Mutating an antibody Fv against an SmtB repressor homolog

The target, a homolog of the transcriptional repressor SmtB: MGDTKESLIKLAELFKILGDPTRLTIVELLLDNEMCVNHIAETMGMGQSAISHQLRVLRQARLVTYRKEGKTVYYSLDDDHVEGLVRMGMEHVAHQ

The starting antibody Fv: VH: QITLKESGPTLVKPTQTLTLTCSFSGFSLSTYGYGVGWIRQPPGKALEWLALIDFKDDKYHTTSLKTRLTISKDTSKNQVVLTMTNMDPVDTATYYCARVRIIEALDIFLFNIWGQGTTVTVSS VL: ELVLTQPPSVSAAPGQKVTISCSGSSSDVANNFFSWYQQLPGTAPKLLIYDNKYRPSGIPDRFSGSKSGTSATLGITGLQTGDEADYYCGTWDKSSKVWVFGGGTELTVL

Folding the sequences together gives this model.
Amino acid sequence: MGDTKESLIKLAELFKILGDPTRLTIVELLLDNEMCVNHIAETMGMGQSAISHQLRVLRQARLVTYRKEGKTVYYSLDDDHVEGLVRMGMEHVAHQ
Amino acid sequence: QITLKESGPTLVKPTQTLTLTCSFSGFSLSTYGYGVGWIRQPPGKALEWLALIDFKDDKYHTTSLKTRLTISKDTSKNQVVLTMTNMDPVDTATYYCARVRIIEALDIFLFNIWGQGTTVTVSS
Amino acid sequence: ELVLTQPPSVSAAPGQKVTISCSGSSSDVANNFFSWYQQLPGTAPKLLIYDNKYRPSGIPDRFSGSKSGTSATLGITGLQTGDEADYYCGTWDKSSKVWVFGGGTELTVL
């Protein structure tokens, strides 16, 4: 069906976005957590502008969301499906 | 809501084996990124980490007690069991279980939620 | 094996500031992530600071953390009598694959 082809294309794009070790590490840090850009950058030993760029890519792909508290923006995973996808992938790799 | 609770005997005789159970709810040890650890505290003394088990069934034990400790999990029951052999009066302590949050990519471990603890006295 | 050394006790008056040090015995800990735990009298410990300096939700900003080289520091400002507790630092020792707590610091608010 045409709907199945469209869904497979969307799924392929999702995996392409997640197929990056830096972005996967950011997503791992956000499992059951929320973090600002500075916190993520310091934990990963990377520059804030590099992390902001990665978060923008993840946000545009609806993999992360954010909330504002004063001048600080806190990122978290967009929904339970994103969390489940990453956790299941890690569980699969761990059993190899 | 995430909770952990320790259970087991409160009095053990020297040389006996102590078995403690951590029953938890609100998370699963089949889920990536979690573990359960055991920490004890003798009266008036510092915290001493004993062991932890993670979602992969990897087990870690404090070096000084490694030969006396066994840790296991029953994921279907949301339980972790600690066994400590050859108990001695110096092992008198409060024993805590706690959830471990694990970030494997960065080797980050932390105990983010603790049980209330159970006091075990080792005496003749 | 890694040892984390804390002062046995510190004290300060209400409203004052105190710092608690946590010194690692190995240069390997320079890249470690430290967490701090507060244990109020008669209670279980609770997570106070993680990733060297970040507070979990519900921890007031009077509590701060920092790290320099192989040492971590907990700072408490605006001391209150309810802050009287034992404070522990901790980190994962990657080489030995064990968790390590510091010896703990008893805070007294005079």
């Amino acid at each position: 069906m045409g709907d199945t082809k469209e869904s497979l294309i969307k799924l392929a794009e999702l995996f392409k976005i997640l197929g990056d070790p830096t972005r996967l590490t950011i997503v791992e840090l956000l499992l059951d957590n929320e973090m600002c850009v500075n916190h993520i950058a310091e934990t990963m030993g990377m520059g804030q502008s590099a992390i902001s760029h990665q978060l923008r890519v993840l946000r545009q792909a609806r993999l992360v969301t954010y909330r504002k508290e004063g001048k600080t923006v806190y990122y978290s995973l967009d929904d339970d499906h994103v969390e489940g996808l990453v956790r299941m992938g890690m569980e699969h790799v761990a059993h190899q | 809501q995430i909770t952990l609770k320790e259970s087991g005997p409160t009095l053990v005789k020297p040389t006996q084996t102590l078995t403690l159970t951590c029953s938890f709810s609100g998370f699963s040890l089949s889920t990536y990124g979690y573990g359960v650890g055991w920490i004890r505290q003798p009266p008036g003394k510092a915290l001493e980490w004993l062991a932890l088990i993670d979602f992969k069934d990897d087990k870690y034990h404090t070096t000084s007690l490694k030969t006396r400790l066994t840790i296991s999990k029953d994921t279907s029951k949301n339980q972790v069991v600690l066994t400590m052999t050859n108990m001695d009066p110096v092992d008198t302590a409060t024993y805590y279980c706690a959830r471990v949050r694990i970030i494997e990519a960065l080797d980050i471990f932390l105990f983010n939620i603790w049980g209330q603890g159970t006091t075990v006295t080792v005496s003749s | 094996e890694l040892v984390l050394t804390q002062p046995p006790s510190v004290s300060a008056a209400p409203g004052q500031k105190v710092t608690i040090s946590c010194s690692g015995s190995s240069s390997d800990v320079a890249n470690n992530f430290f967490s701090w735990y507060q244990q109020l009298p008669g209670t279980a410990p609770k997570l106070l600071i993680y990733d060297n300096k970040y507070r979990p939700s519900g921890i007031p900003d009077r509590f701060s953390g920092s790290k320099s080289g192989t040492s971590a520091t907990l700072g408490i400002t605006g001391l209150q009598t309810g802050d009287e507790a034992d404070y522990y630092c901790g980190t994962w020792d990657k080489s030995s694959k064990v968790w390590v707590f510091g010896g703990g610091t008893e805070l007294t608010v005079l």

The site is mostly helical. It includes target T25, E28 and L29, a loop from L31 to N33, a stretch from N38 to M44, and the more distant R87 and M90. Binder residues are marked HC (heavy chain) or LC (light chain), unmarked residues belong to the target, and numbering is sequential along each chain. All structures and binding changes here are computed, and none has been checked by measurement. Each variant is built on and compared with the reference, the best design so far.

Does HC T31D/R101Y with LC F33H make the binder bind better? HC T31 rests against R87 and LC F33 against T43, while HC R101, in CDR-H3, touches N33 and hydrogen-bonds to the backbone of L29 and L31.

Result: No, it is predicted to bind far worse. The variant has no reliable pose, so its contacts are unknown. Losing the arginine's backbone bonds is a plausible cause, but the three mutations cannot be separated.

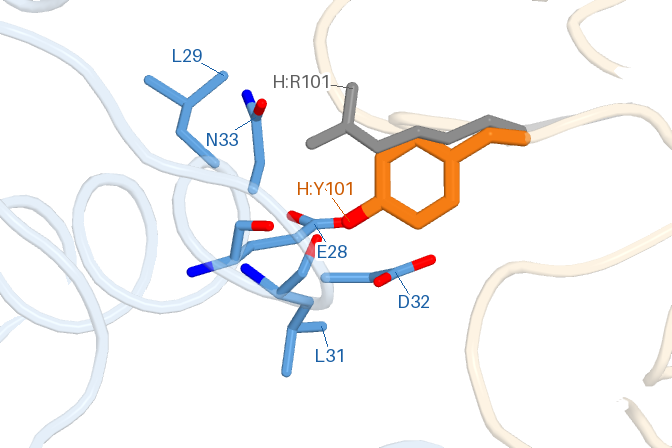
HC R101Y, overlaid on the reference pose near target L29, L31 and N33, with the old side chain gray, the new one orange and target residues blue. Dashes in these pictures mark polar contacts in a single prediction; the description keeps to bonds found in a majority of the models.

What happens to binding when the binder carries HC I108T and LC Y50G? HC I108 only grazes T43, whereas the framework residue LC Y50 hydrogen-bonds to N33 and lies against H39.

Result: Predicted binding deteriorates. Neither new residue keeps a lasting contact, and the salt bridge from HC R99 to D32 disappears. Glycine probably leaves a gap where the tyrosine ring supports H39.

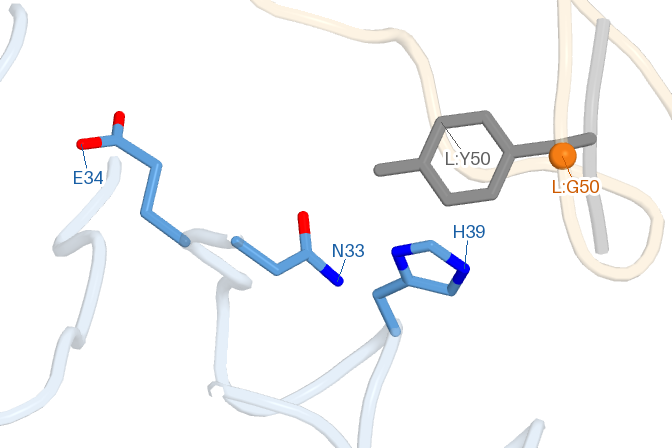
LC Y50G beside target N33, E34 and H39.

Up, down, or flat: binding after HC G33A/Y34W with LC Y54D? HC G33 skims R87, and HC Y34 hydrogen-bonds to D32 and R87. LC Y54, in CDR-L2, bonds to N38 and E42 and leans on H39.

Result: Far down, by prediction. No dependable pose emerges. Aspartate may be repelled by E42, though the added bulk in CDR-H1 could also matter.

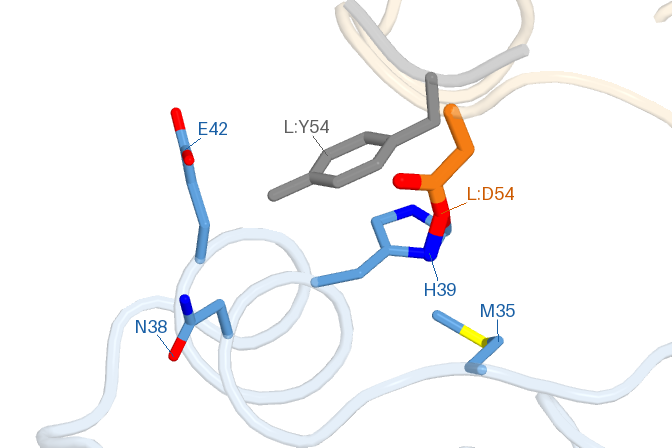
LC Y54D with target M35, N38, H39 and E42.

Is HC T31I with LC D51N expected to increase affinity? HC T31 contacts R87, and LC D51 hydrogen-bonds to H39.

Result: No; a decrease is expected. HC I31 still meets R87, but LC N51 only brushes H39 and T43, and HC A105 loses its backbone bond to E28. The neutral amide may be a poorer partner for histidine than the carboxylate.

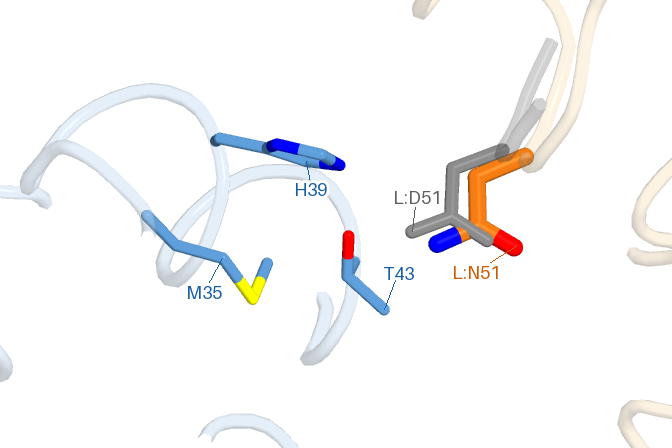
LC D51N near target M35, H39 and T43.

What is your verdict on HC R101D with LC F33Y: a help, a hindrance, or neither? The arginine bonds to the backbone of L29 and L31, and the phenylalanine touches T43.

Result: A large predicted hindrance. The binder cannot be placed with confidence. Aspartate cannot donate hydrogen bonds to backbone carbonyls and would bring negative charge near E28 and D32, which makes it the likelier cause.

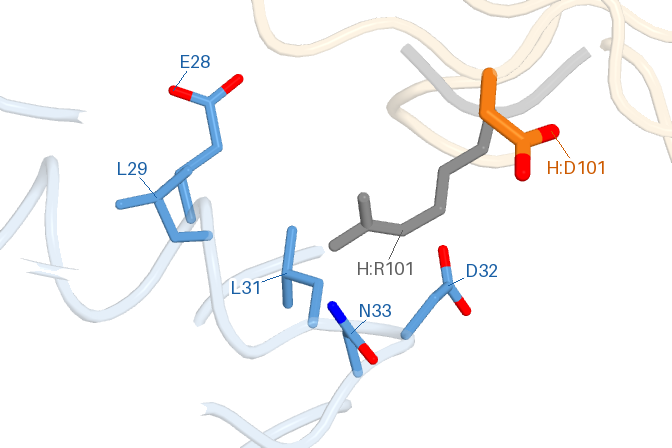
HC R101D among target E28, L29, L31, D32 and N33.

Imagine a binder that differs from the reference only by HC T31F/Y32I/I103E. How would its affinity compare? HC T31 touches R87, and HC I103 lies against E28 and L29. HC Y32 hydrogen-bonds to E28, contacts L31 and M90, and bonds through its backbone to R87 and E91.

Result: Far lower predicted affinity. Without a trustworthy pose, the cause is uncertain. One candidate is HC E103, which replaces a hydrophobic contact with an acid next to E28.

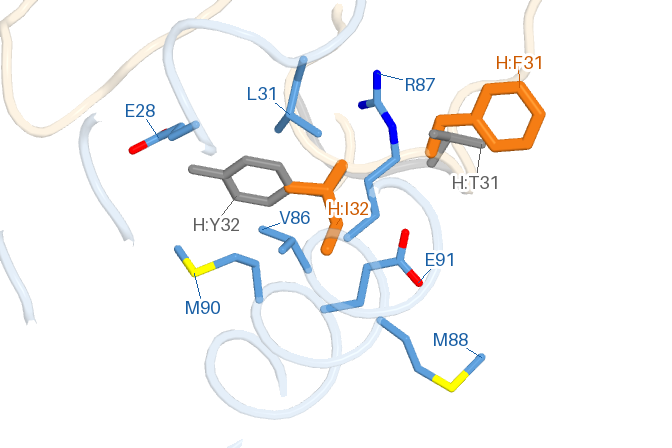
HC T31F/Y32I overlaid on the reference pose, near target E28, L31, R87, M90 and E91.

Does HC L106F with LC D51A make the binder bind better? HC L106 sits against T25, L29 and T43, and LC D51 hydrogen-bonds to H39.

Result: No, it is predicted to bind worse. HC F106 keeps the leucine's partners and reaches M44, while LC A51 touches H39 without bonding to it. HC R101 also comes close to the like-charged R87. The wider nonpolar contact apparently fails to offset these changes, and the ring may itself fit poorly.

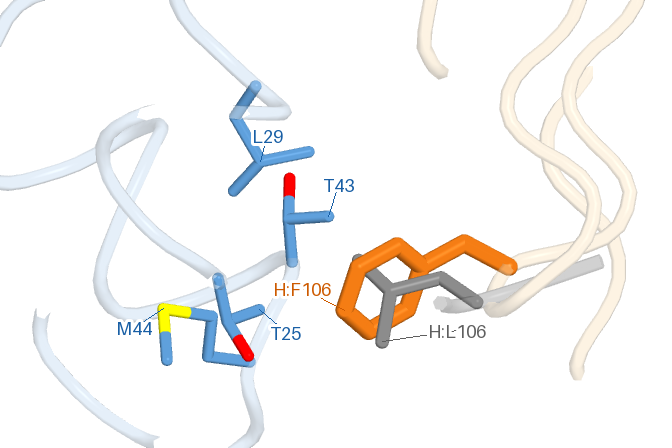
HC L106F with target T25, L29, T43 and M44.

What happens to binding with HC Y34G/R101H? HC Y34 hydrogen-bonds to D32 and R87, and HC R101 to the backbone of L29 and L31.

Result: Modelled binding deteriorates. HC G34 makes no stable contact and HC H101 scarcely reaches L31, although HC F55 now meets E91. Both replacements seem too short to maintain the hydrogen bonds around the target loop.

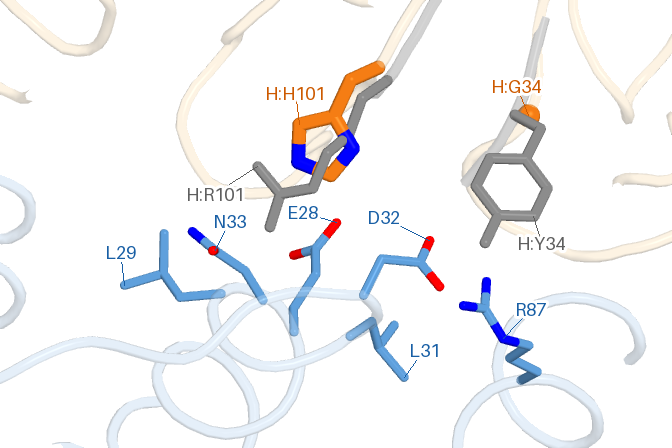
HC Y34G/R101H near target L29, L31, D32, N33 and R87.

Up, down, or flat: binding after HC S30R with LC F33S? HC S30 is at the edge of contact with E91, and LC F33 rests on T43.

Result: Down, as computed. HC R30 forms no salt bridge and still only grazes E91. LC S33 loses T43, which LC D51 now hydrogen-bonds to instead. Removing a sizeable nonpolar side chain from CDR-L1 may be the cost.

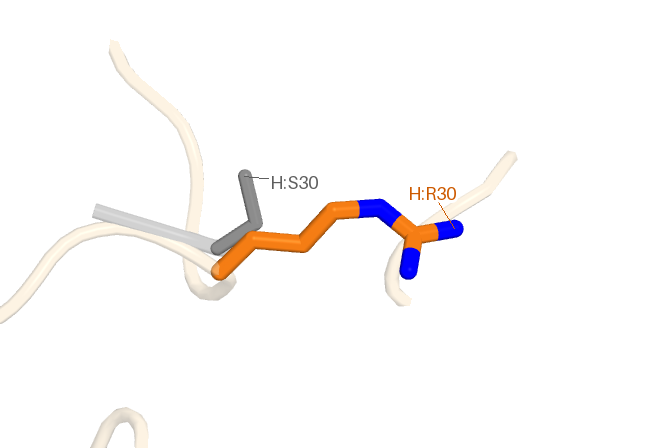
HC S30R, with no target residue near enough to draw.

Is HC L106I with LC F33V/Y50L expected to increase affinity? HC L106 contacts T25, L29 and T43, LC F33 shares T43, and LC Y50 engages N33 and H39.

Result: No; a decrease is expected. HC I106 only skims the leucine's partners, LC V33 loses steady contact, and LC L50 brushes H39 with no bond to N33. All three are hydrophobic, which suggests that shape and reach matter as well.

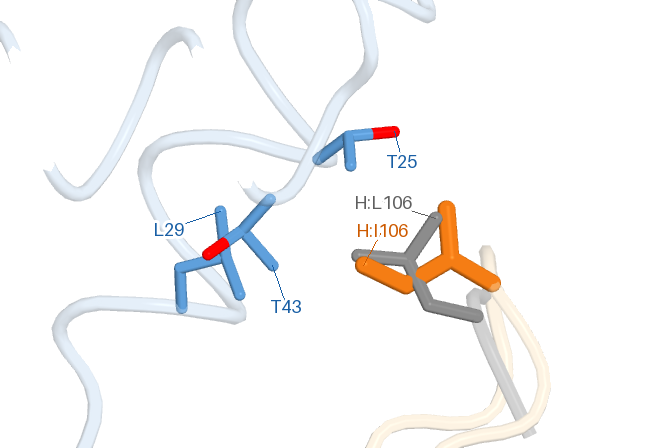
HC L106I beside target T25, L29 and T43.

Is HC Y32I/A105M a help, a hindrance, or neither? HC Y32 hydrogen-bonds to E28 and spreads across L31, R87, M90 and E91. HC A105 bonds to E28 through its backbone.

Result: A predicted help, and this variant becomes the reference. HC I32 keeps nonpolar contact with L31 and M90, while HC M105 retains the backbone bond and reaches T25. HC T31 and HC Y34 let go of R87, and the latter settles against D32. Methionine's reach may contribute, but neither mutation is tested alone. HC Y32I also appears in an earlier losing variant, so its companions evidently matter.

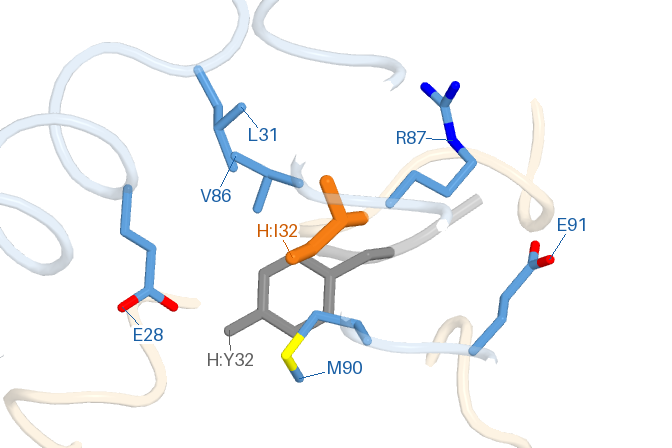
HC Y32I with target E28, L31, R87, M90 and E91.

Imagine adding only HC E104L/L110R to this new reference. How would affinity compare? HC E104 bonds to E28 through its backbone, and HC L110 has no lasting target contact.

Result: Higher predicted affinity, so both mutations are carried forward. HC L104 keeps the backbone bond, and HC R110 stays off the target. CDR-H1 gains contacts with E83 and V86 as HC I32 leaves M90. Direct contacts at the mutated sites do not explain the gain, but a less negative CDR-H3 may suit the acidic E28 and D32.

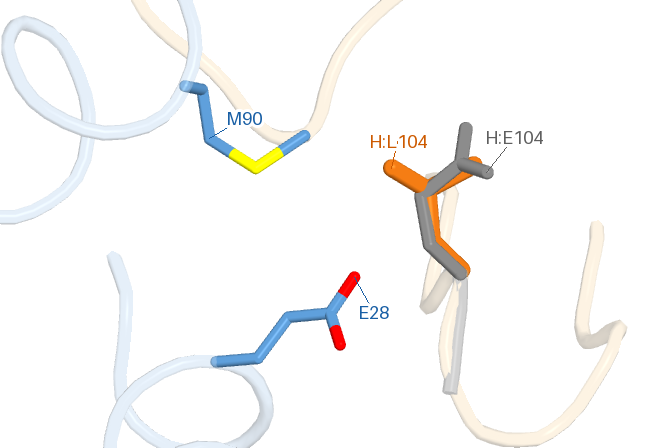
HC E104L near target E28 and M90.

Does HC R99S/L106Y make the binder bind better? HC R99 forms a salt bridge with D32, and HC L106 lies against T25, L29 and T43.

Result: No, it is predicted to bind far worse. HC S99 loses contact, HC Y106 extends to M44, and HC I32 trades L31 and E83 for R87 and M90. The missing positive charge, the bulky ring or both could be responsible. As with phenylalanine, reaching M44 does not rescue the variant.

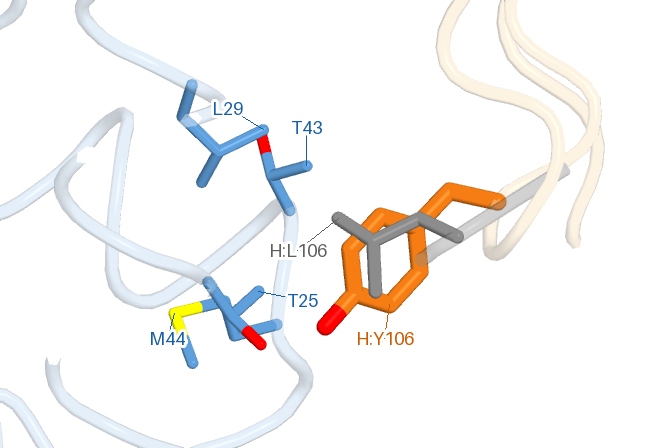
HC L106Y with target T25, L29, T43 and M44.

What happens to binding when the binder carries HC D107E/F111I and LC F33L? Neither CDR-H3 residue contacts the target steadily, while LC F33 rests on T43.

Result: Predicted binding improves, and this variant becomes the reference. HC E107 and HC I111 remain out of steady contact, and LC L33 only grazes T43. CDR-H1 moves from E83 and V86 back to R87, with HC I32 also meeting E28. The contacts offer no clear explanation, though an indirect change in loop shape is possible.

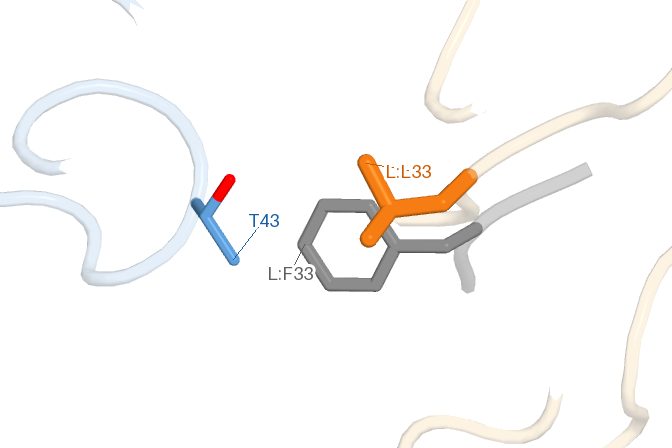
LC F33L beside target T43.

Up, down, or flat: binding after HC R101S with LC Y54W? HC R101 now bonds to the backbone of E28 and L31. LC Y54 leans on H39 and hydrogen-bonds to E42.

Result: Far down in the prediction, so the reference stands. HC S101 merely brushes D32, and LC W54 covers C36, N38 and H39 but loses the E42 bond. The bonds from HC R99 to D32 and from LC Y50 to N33 return, yet they apparently cannot replace those lost.

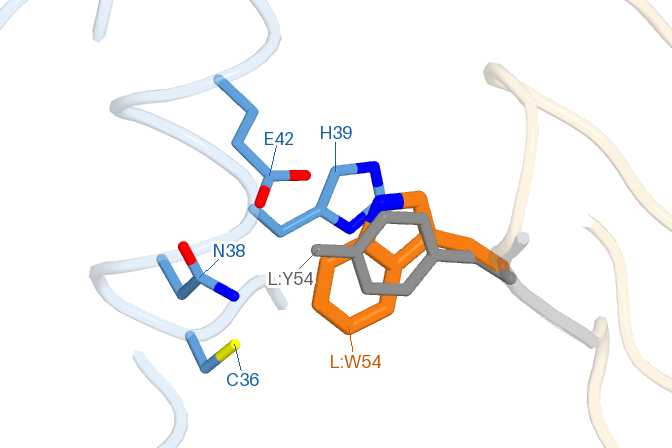
LC Y54W with target C36, N38, H39 and E42.

The best design overall carries HC Y32I/E104L/A105M/D107E/L110R/F111I and LC F33L. It is predicted to bind far better than the start, and its interface is modelled with confidence.

Its sequence: VH: QITLKESGPTLVKPTQTLTLTCSFSGFSLSTIGYGVGWIRQPPGKALEWLALIDFKDDKYHTTSLKTRLTISKDTSKNQVVLTMTNMDPVDTATYYCARVRIILMLEIFRINIWGQGTTVTVSS VL: ELVLTQPPSVSAAPGQKVTISCSGSSSDVANNLFSWYQQLPGTAPKLLIYDNKYRPSGIPDRFSGSKSGTSATLGITGLQTGDEADYYCGTWDKSSKVWVFGGGTELTVL

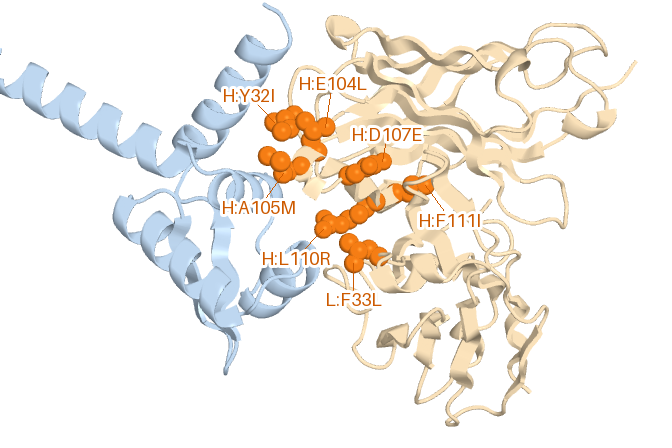
The whole final complex, with the target pale blue, the binder pale orange and side chains that differ from the start as orange spheres.

The predictions favor a CDR-H3 that combines backbone hydrogen bonds with nonpolar contact. Arginine at HC 101 holds the backbone of E28 and L31, while the backbone of HC 104 and HC 105 bonds to E28. HC I103, HC M105 and HC L106 together cover T25, L29 and T43. In CDR-H1, isoleucine suffices at HC 32 against L31 and M90, and tyrosine at HC 34 bonds to D32. Around H39 and E42, the favored set is tyrosine at LC 50 and LC 54 and aspartate at LC 51, alongside the unvaried salt bridge from LC K53 to E42.

The predictions disfavor replacing HC R101, putting acids next to E28, D32 or E42, swapping HC L106 for an aromatic or beta-branched residue, and stripping H39 of its partners. At LC 33, leucine is the only replacement found in an improved design. Because every variant combines mutations, these preferences for single positions remain inferences.